The target was a Cytophagales protein containing an antitoxin Xre/MbcA/ParS-like toxin-binding domain. Its binding site lay toward the C-terminal end of the sequence modelled, where helices and loops presented hydrophobic side chains beside charged ones.

Target sequence: MELVIETGRGDSGFGLVEQARAGLSRHKADEVAQLIGLTDKEMAPILNLSERTLHRLRPEVRLDSNASERLLLLEALIRHGLDVFDERADVLSRWLRVPLAELHRQTPLALLDTLVGFGMVHTVLGRIEHGIYA

Starting minibinder, 91 residues: MSEEERRRAVKKIIRKLNMLIHVPSPPEEDQEVYEEIARLFEKMTLEELRALEAFFERAKDDALSLEKEAKAELIQKLVEYTKGLIARLEQ

The two are predicted to dock like this:
Amino acid sequence: MELVIETGRGDSGFGLVEQARAGLSRHKADEVAQLIGLTDKEMAPILNLSERTLHRLRPEVRLDSNASERLLLLEALIRHGLDVFDERADVLSRWLRVPLAELHRQTPLALLDTLVGFGMVHTVLGRIEHGIYA
Amino acid sequence: MSEEERRRAVKKIIRKLNMLIHVPSPPEEDQEVYEEIARLFEKMTLEELRALEAFFERAKDDALSLEKEAKAELIQKLVEYTKGLIARLEQ
């Protein structure tokens, strides 16, 4: 399945800004979650939504810009992690739940309720991807 | 195997080593990853095997620093396998 995040139109950041402002569908949240088996309970804090709100939204409803941006950031993080772990969704999913010393013994998944957390997890993935000697 | 294909294979080997080092997995999955790595370097040149030996030594040290002794043992088997191939090619 092709994810909503597209590259190659304008610069790397402005396409994502436009998609977030337009709003992604609630169905898209399920598509992204299914990439690595995230539950609604796990998705809700990432999207800055209550679990109840996420459960009630009909598939065609557009998410607000904040939830849409977080969904795009999550999809980009998933693409990065799949590249690092040889396209193994099951491996990425397990890694997201490993407490890491460099994250003060928090899991990567636990940090995705903050925008800074997305950046921190991308940084860890980059270090793994390039190893000591990339 | 072309030079480009070998370069892609080395990159894939490194990604699989990252999986071994950084991700919890049962021993049978680790054994499968070991076998995938071994298949990828069957057609490497002597120079590539020497470079891979160095990578495997560092990967072993990384696994030990993370206290993953069983995974370090699998990586040590890759080191020994690589040394055997190098020795055979240098005859």

The site covered target residues in two stretches, Asp83 to Val98 and Ile128 to Ala134. The starting binder, which served as the first lead, met it with helix 1, the following loop and helix 2. Every structure and binding outcome described here was predicted by computation, and none was measured.

The first variant carried p.His22Phe in binder helix 1, where the histidine rested against target Ile128. Predicted affinity declined from that of the current lead. No reliable binding pose emerged, but the result suggested that a more hydrophobic ring could not simply stand in for histidine.

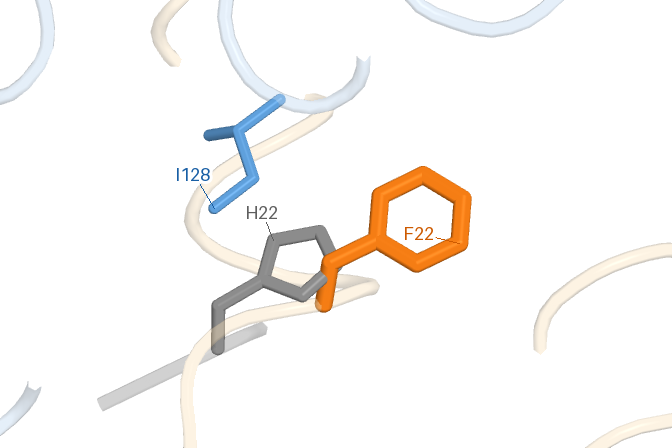
Binder mutation p.His22Phe beside target Ile128, with the old side chain in gray, the new one in orange and target residues in blue. In every panel, a dashed line is a polar contact in that particular model; the text goes by what most predictions agree on, which may be fewer bonds.

With p.His22Val, the same contact with target Ile128 was handed to a small, branched side chain. In the prediction, this seemed to hurt binding. The placement was again uncertain. Since both nonpolar replacements fell short, histidine's shape or polarity may have mattered.

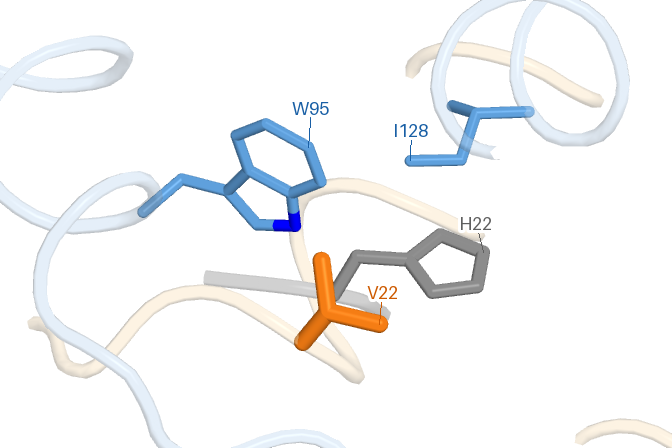
Binder mutation p.His22Val with target Trp95 and Ile128.

The mutation p.Arg15Tyr replaced a helix 1 arginine that formed a salt bridge with target Asp83, hydrogen-bonded to its backbone and lay against Asp86. The variant was expected to fall far short of the current lead in binding. Its contacts could not be assigned, though losing a positive charge beside two aspartates was a plausible cause.

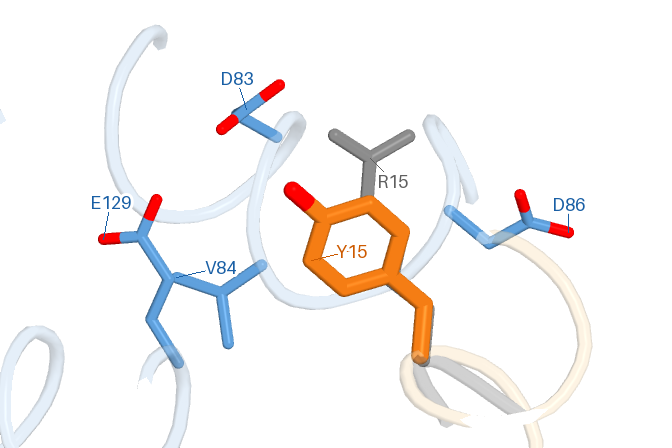
The p.Arg15Tyr variant laid onto the lead's pose, with target Asp83, Val84, Asp86 and Glu129.

In the binder loop after helix 1, p.Pro24Gln changed a proline that touched target Val98 and hydrogen-bonded through its backbone to target Arg94. This was a large loss for predicted binding, and no dependable pose resulted. Proline restricts backbone rotation, so it may have held the loop in shape for both contacts.

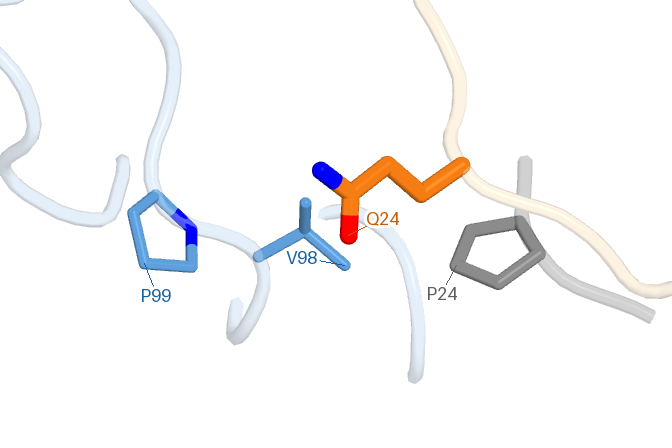
Binder mutation p.Pro24Gln with target Val98 and Pro99.

In helix 3, p.Arg58Glu reversed the charge of a residue with no consistent target contact. The binder was predicted to be a weaker hit than the current lead. Its pose was unresolved, and the contacts did not explain the decline.

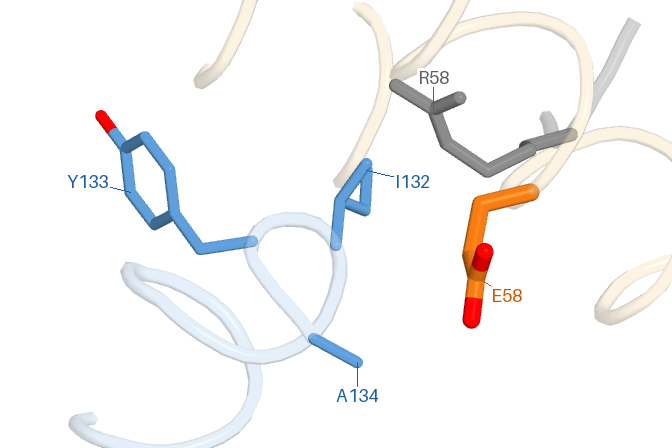
Binder mutation p.Arg58Glu with target Ile132, Tyr133 and Ala134.

Next, p.Met19Gly removed a helix 1 side chain that lay against target Phe85, Arg88 and Val91. Computed binding was much higher, and this variant became the current lead. Gly19 only grazed Phe85 and Val91, but binder Arg15 and Asn18 now touched target Val84, and Asn18 hydrogen-bonded to its backbone. Methionine had probably acted as a wedge, and its removal let the helix settle closer, outweighing glycine's usual cost to helix stability.

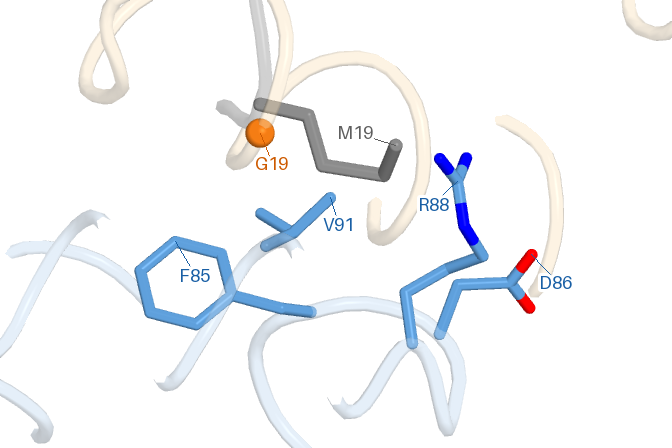
Binder mutation p.Met19Gly with target Phe85, Asp86, Arg88 and Val91.

On the Gly19 background, p.Pro26Tyr altered a loop proline that had no regular partner on the target. Modelled affinity dropped steeply from that of the current lead. The variant could not be placed reliably. Contacts offered no explanation, although the loop may have depended on proline's stiffness.

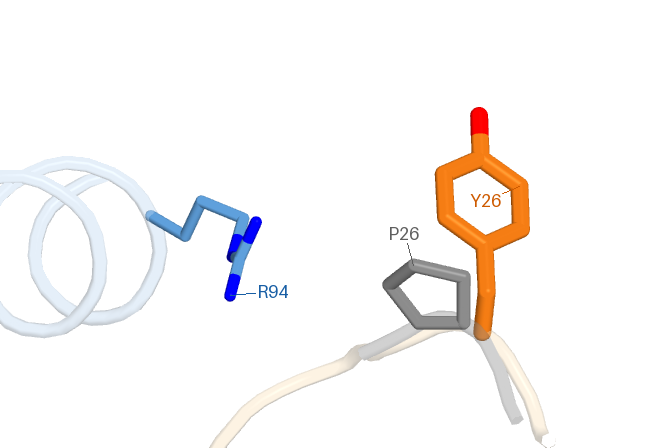
Binder mutation p.Pro26Tyr with target Arg94.

The mutation p.Arg58Trp put a broad ring in helix 3, where the lead's arginine just brushed target Ile132 and Ala134. It seemed to hurt predicted binding badly. Trp58 lay against target Gly131, so making a new contact was not enough. Both replacements tried here removed a flexible, positive side chain, which may have suited the target's C-terminal end.

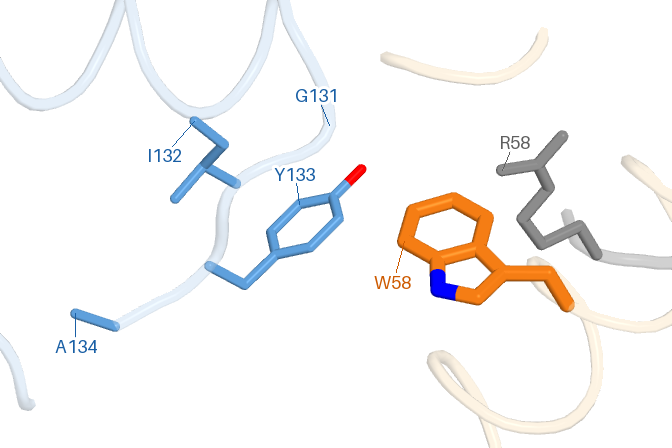
Binder mutation p.Arg58Trp with target Gly131, Ile132, Tyr133 and Ala134.

In helix 1, p.Asn18Gly removed an asparagine that hydrogen-bonded to the backbone of target Val84 and touched Val84, Phe85 and Ile128. Given this mutation, the variant was expected to bind far less well than the current lead. Gly18 made only glancing contact with target Phe85, Ile128 and Tyr133. Binder Ile21 and Asp62 reached Tyr133, while Arg15 stopped packing against target Asp86. Unlike Met19, Asn18 appeared to be an anchor whose loss new contacts could not offset.

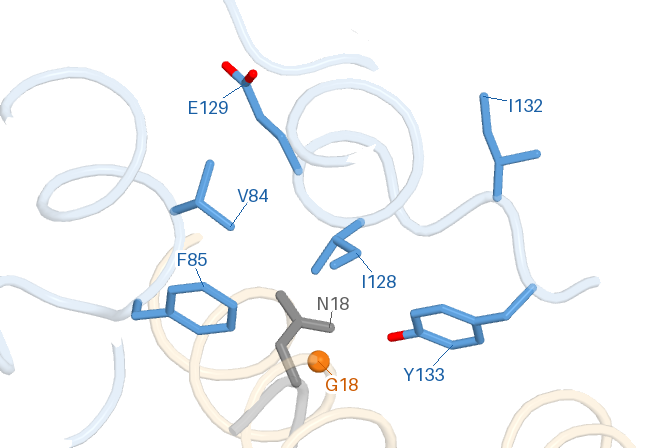
Binder mutation p.Asn18Gly with target Val84, Phe85, Ile128 and Tyr133 among the residues drawn.

The mutation p.Lys16Glu reversed the charge of a helix 1 lysine that lay against target Asp86 and formed a salt bridge with it. This was a major loss for modelled binding. No trustworthy pose was found, but an attraction to Asp86 had presumably become a repulsion.

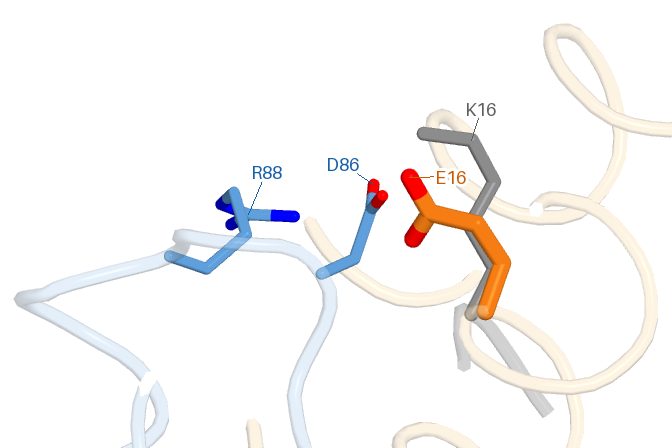
The p.Lys16Glu variant laid onto the lead's pose, with target Asp86 and Arg88.

In helix 2, p.Glu29Ile replaced a glutamate that formed salt bridges with target Arg88 and Arg94 while sitting near the like-charged Asp90. The resulting binder was a much weaker predicted hit than the current lead, with uncertain geometry. The salt bridges were probably worth more than any relief from repulsion by Asp90.

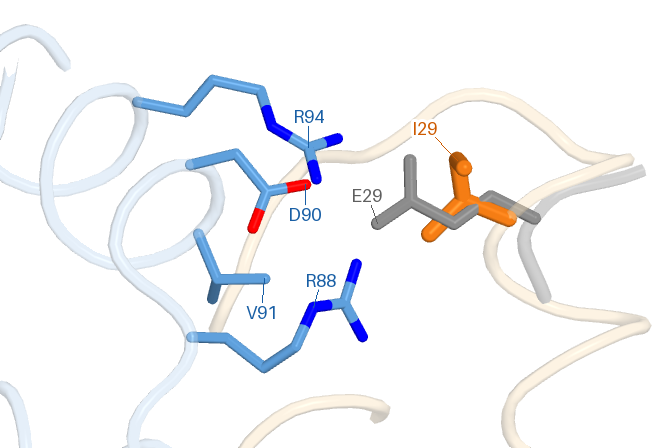
The p.Glu29Ile variant laid onto the lead's pose, with target Arg88, Asp90, Val91 and Arg94.

With p.Ile14Tyr, an aromatic ring replaced the helix 1 isoleucine that touched target Tyr133. Computed binding was far lower. The complex was too uncertain to show new contacts, but tyrosine may have been too long or too polar for this spot.

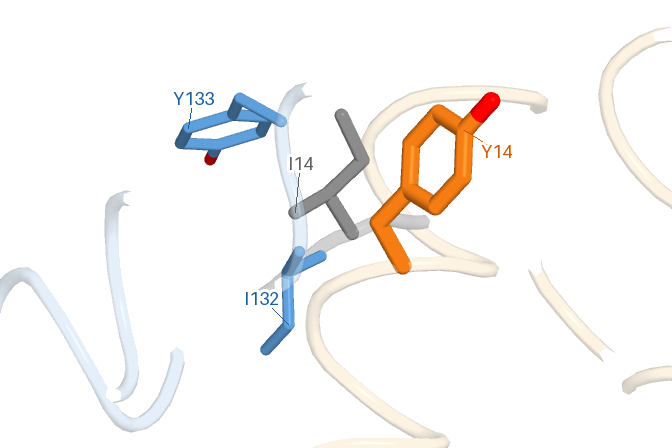
Binder mutation p.Ile14Tyr with target Ile132 and Tyr133.

The loop mutation p.Val23Phe enlarged a valine nestled among target Phe85, Val91, Arg94 and Trp95. Predicted affinity showed a sharp decline from the current lead, and the model settled on no clear pose. This largely hydrophobic pocket probably had room for valine but not for a phenyl ring.

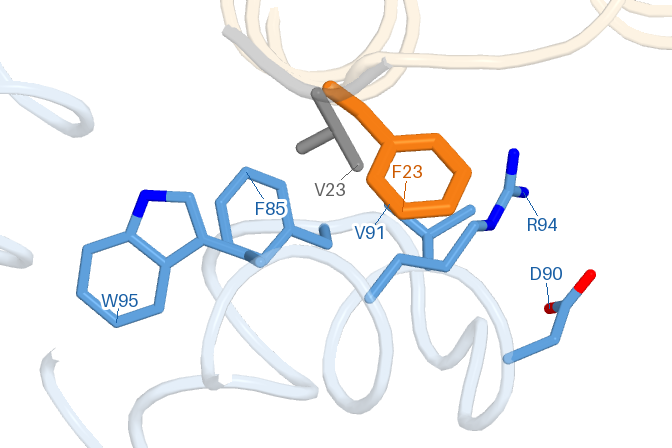
The p.Val23Phe variant laid onto the lead's pose, with target Phe85, Asp90, Val91, Arg94 and Trp95.

Beside it, p.Pro24Ile replaced the proline that still touched target Val98 and made a backbone hydrogen bond to Arg94. The change seemed very harmful to computed binding, and the new contacts were indeterminate. With polar glutamine and nonpolar isoleucine both faring poorly, proline's backbone constraint looked more important than hydrophobicity alone.

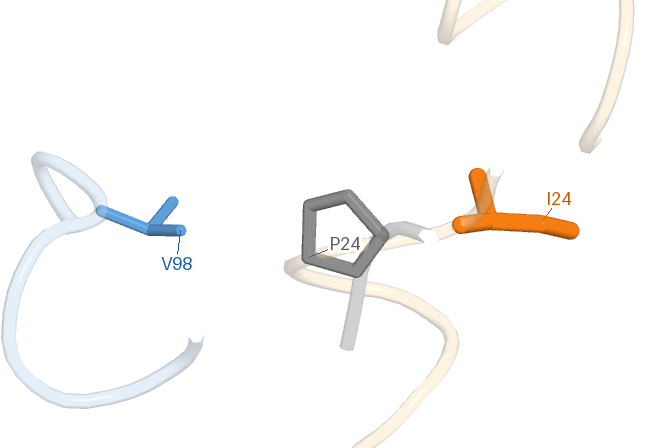
Binder mutation p.Pro24Ile with target Val98.

The mutation p.Lys16His put a shorter, mostly neutral side chain in place of the lysine paired with target Asp86. The variant was expected to fall short of the current lead in binding. His16 hydrogen-bonded to target Arg88, which apparently did not make up for the lost salt bridge. The decline was milder than with glutamate, consistent with charge removal costing less than charge reversal.

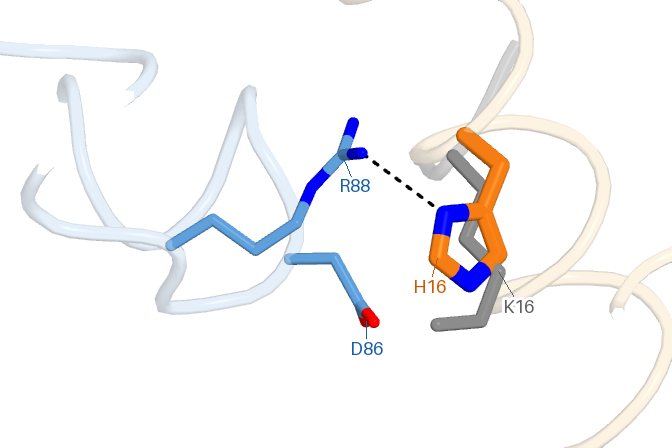
Binder mutation p.Lys16His with target Asp86 and Arg88.

With p.Glu29Arg, a positive residue replaced the glutamate that bridged target Arg88 and Arg94 near Asp90. This was a heavy loss for predicted binding. Arg29 sat near the like-charged Arg88 and formed no salt bridge with Asp90. Together with the isoleucine result, this suggested that the target's arginines set the charge preference here.

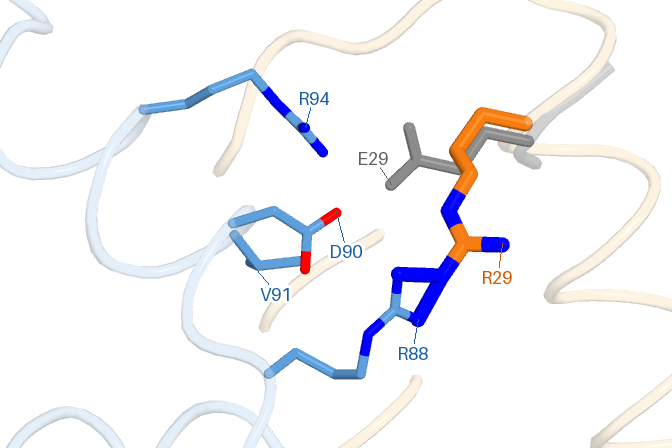
Binder mutation p.Glu29Arg with target Arg88, Asp90, Val91 and Arg94.

In helix 3, p.Phe55Ile exchanged a ring resting on target Ile132 for a smaller, branched side chain. This binder was predicted to be a stronger hit than the current lead and took its place. Ile55 kept the contact, and binder Ile14 and Leu17 now reached Ile132 too. Less bulk probably let that target side chain sit more snugly between binder helices 1 and 3.

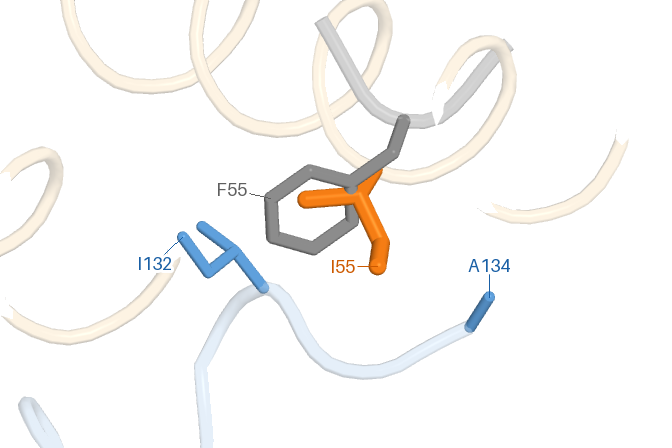
Binder mutation p.Phe55Ile with target Ile132 and Ala134.

With Gly19 and Ile55 in place, p.Ala51Trp enlarged a helix 3 alanine that made no persistent target contact. Modelled binding held about steady, and the mutation was not carried forward. Trp51 reached target Tyr133, but this added contact, perhaps too peripheral, brought no evident benefit.

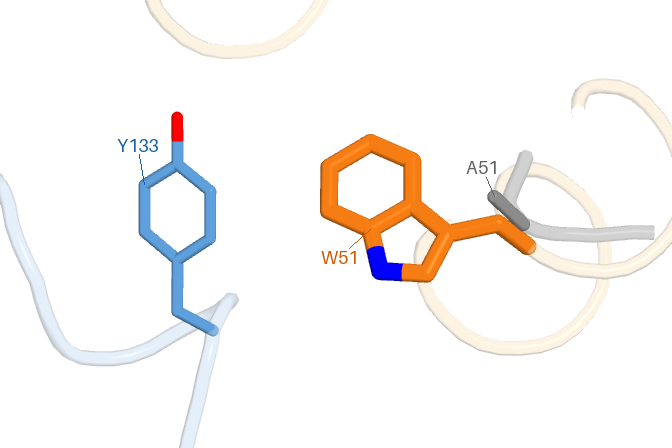
Binder mutation p.Ala51Trp with target Tyr133.

The mutation p.Asn18Gly was then made in the lead containing Ile55, where the asparagine still hydrogen-bonded to the backbone of target Val84 and touched Val84, Phe85 and Ile128. Predicted affinity fell far below that of the current lead. Gly18 only skimmed target Phe85, Ile128 and Ile132. Packing was also lost between binder Lys12 and target Asp86, and between binder Arg58 and target Ile132. Asn18 thus appeared to anchor the interface in both backgrounds.

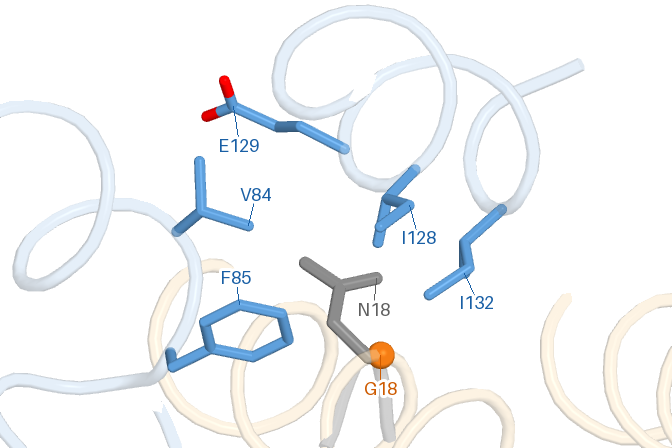
Binder mutation p.Asn18Gly with target Val84, Phe85, Ile128, Glu129 and Ile132.

The best design overall carried p.Met19Gly and p.Phe55Ile. It ranked far above the starting binder in predicted binding, and its interface was modelled with confidence.

Final sequence: MSEEERRRAVKKIIRKLNGLIHVPSPPEEDQEVYEEIARLFEKMTLEELRALEAIFERAKDDALSLEKEAKAELIQKLVEYTKGLIARLEQ

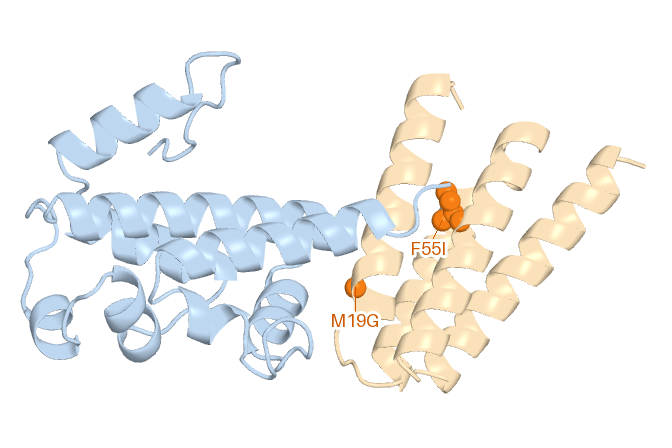
The whole final complex, with the target in pale blue, the binder in pale orange and the side chains that differ from the start as orange spheres.

Taken together, the predictions favored a binder whose helix 1 lay close against the target, with glycine at position 19 and Asn18 hydrogen-bonding to the backbone of target Val84. They also favored matched charges: binder Arg15 and Lys16 against target Asp83 and Asp86, and binder Glu29 against target Arg88 and Arg94. Binder Lys12 also paired with Asp86 but was never varied. Along the hydrophobic surface, the preferred binder residues were His22 on target Ile128, a compact Val23 among target Phe85, Val91 and Trp95, and Pro24 on target Val98, with Pro26 kept in the loop. Target Ile132 was best accommodated by isoleucine at binder position 55, joined by Ile14, Leu17, Ala59 and Arg58, the last of which hydrogen-bonded to its backbone in the final design.

The predictions disfavored removing or reversing the charges at binder positions 15, 16, 29 and 58, stripping the side chain from Asn18, making position 22 nonpolar, replacing either loop proline tested, and putting aromatic rings at positions 14, 23 or 55. Smaller side chains were favored where they appeared to let neighboring residues reach the target, whereas an extra contact alone did not ensure better predicted binding.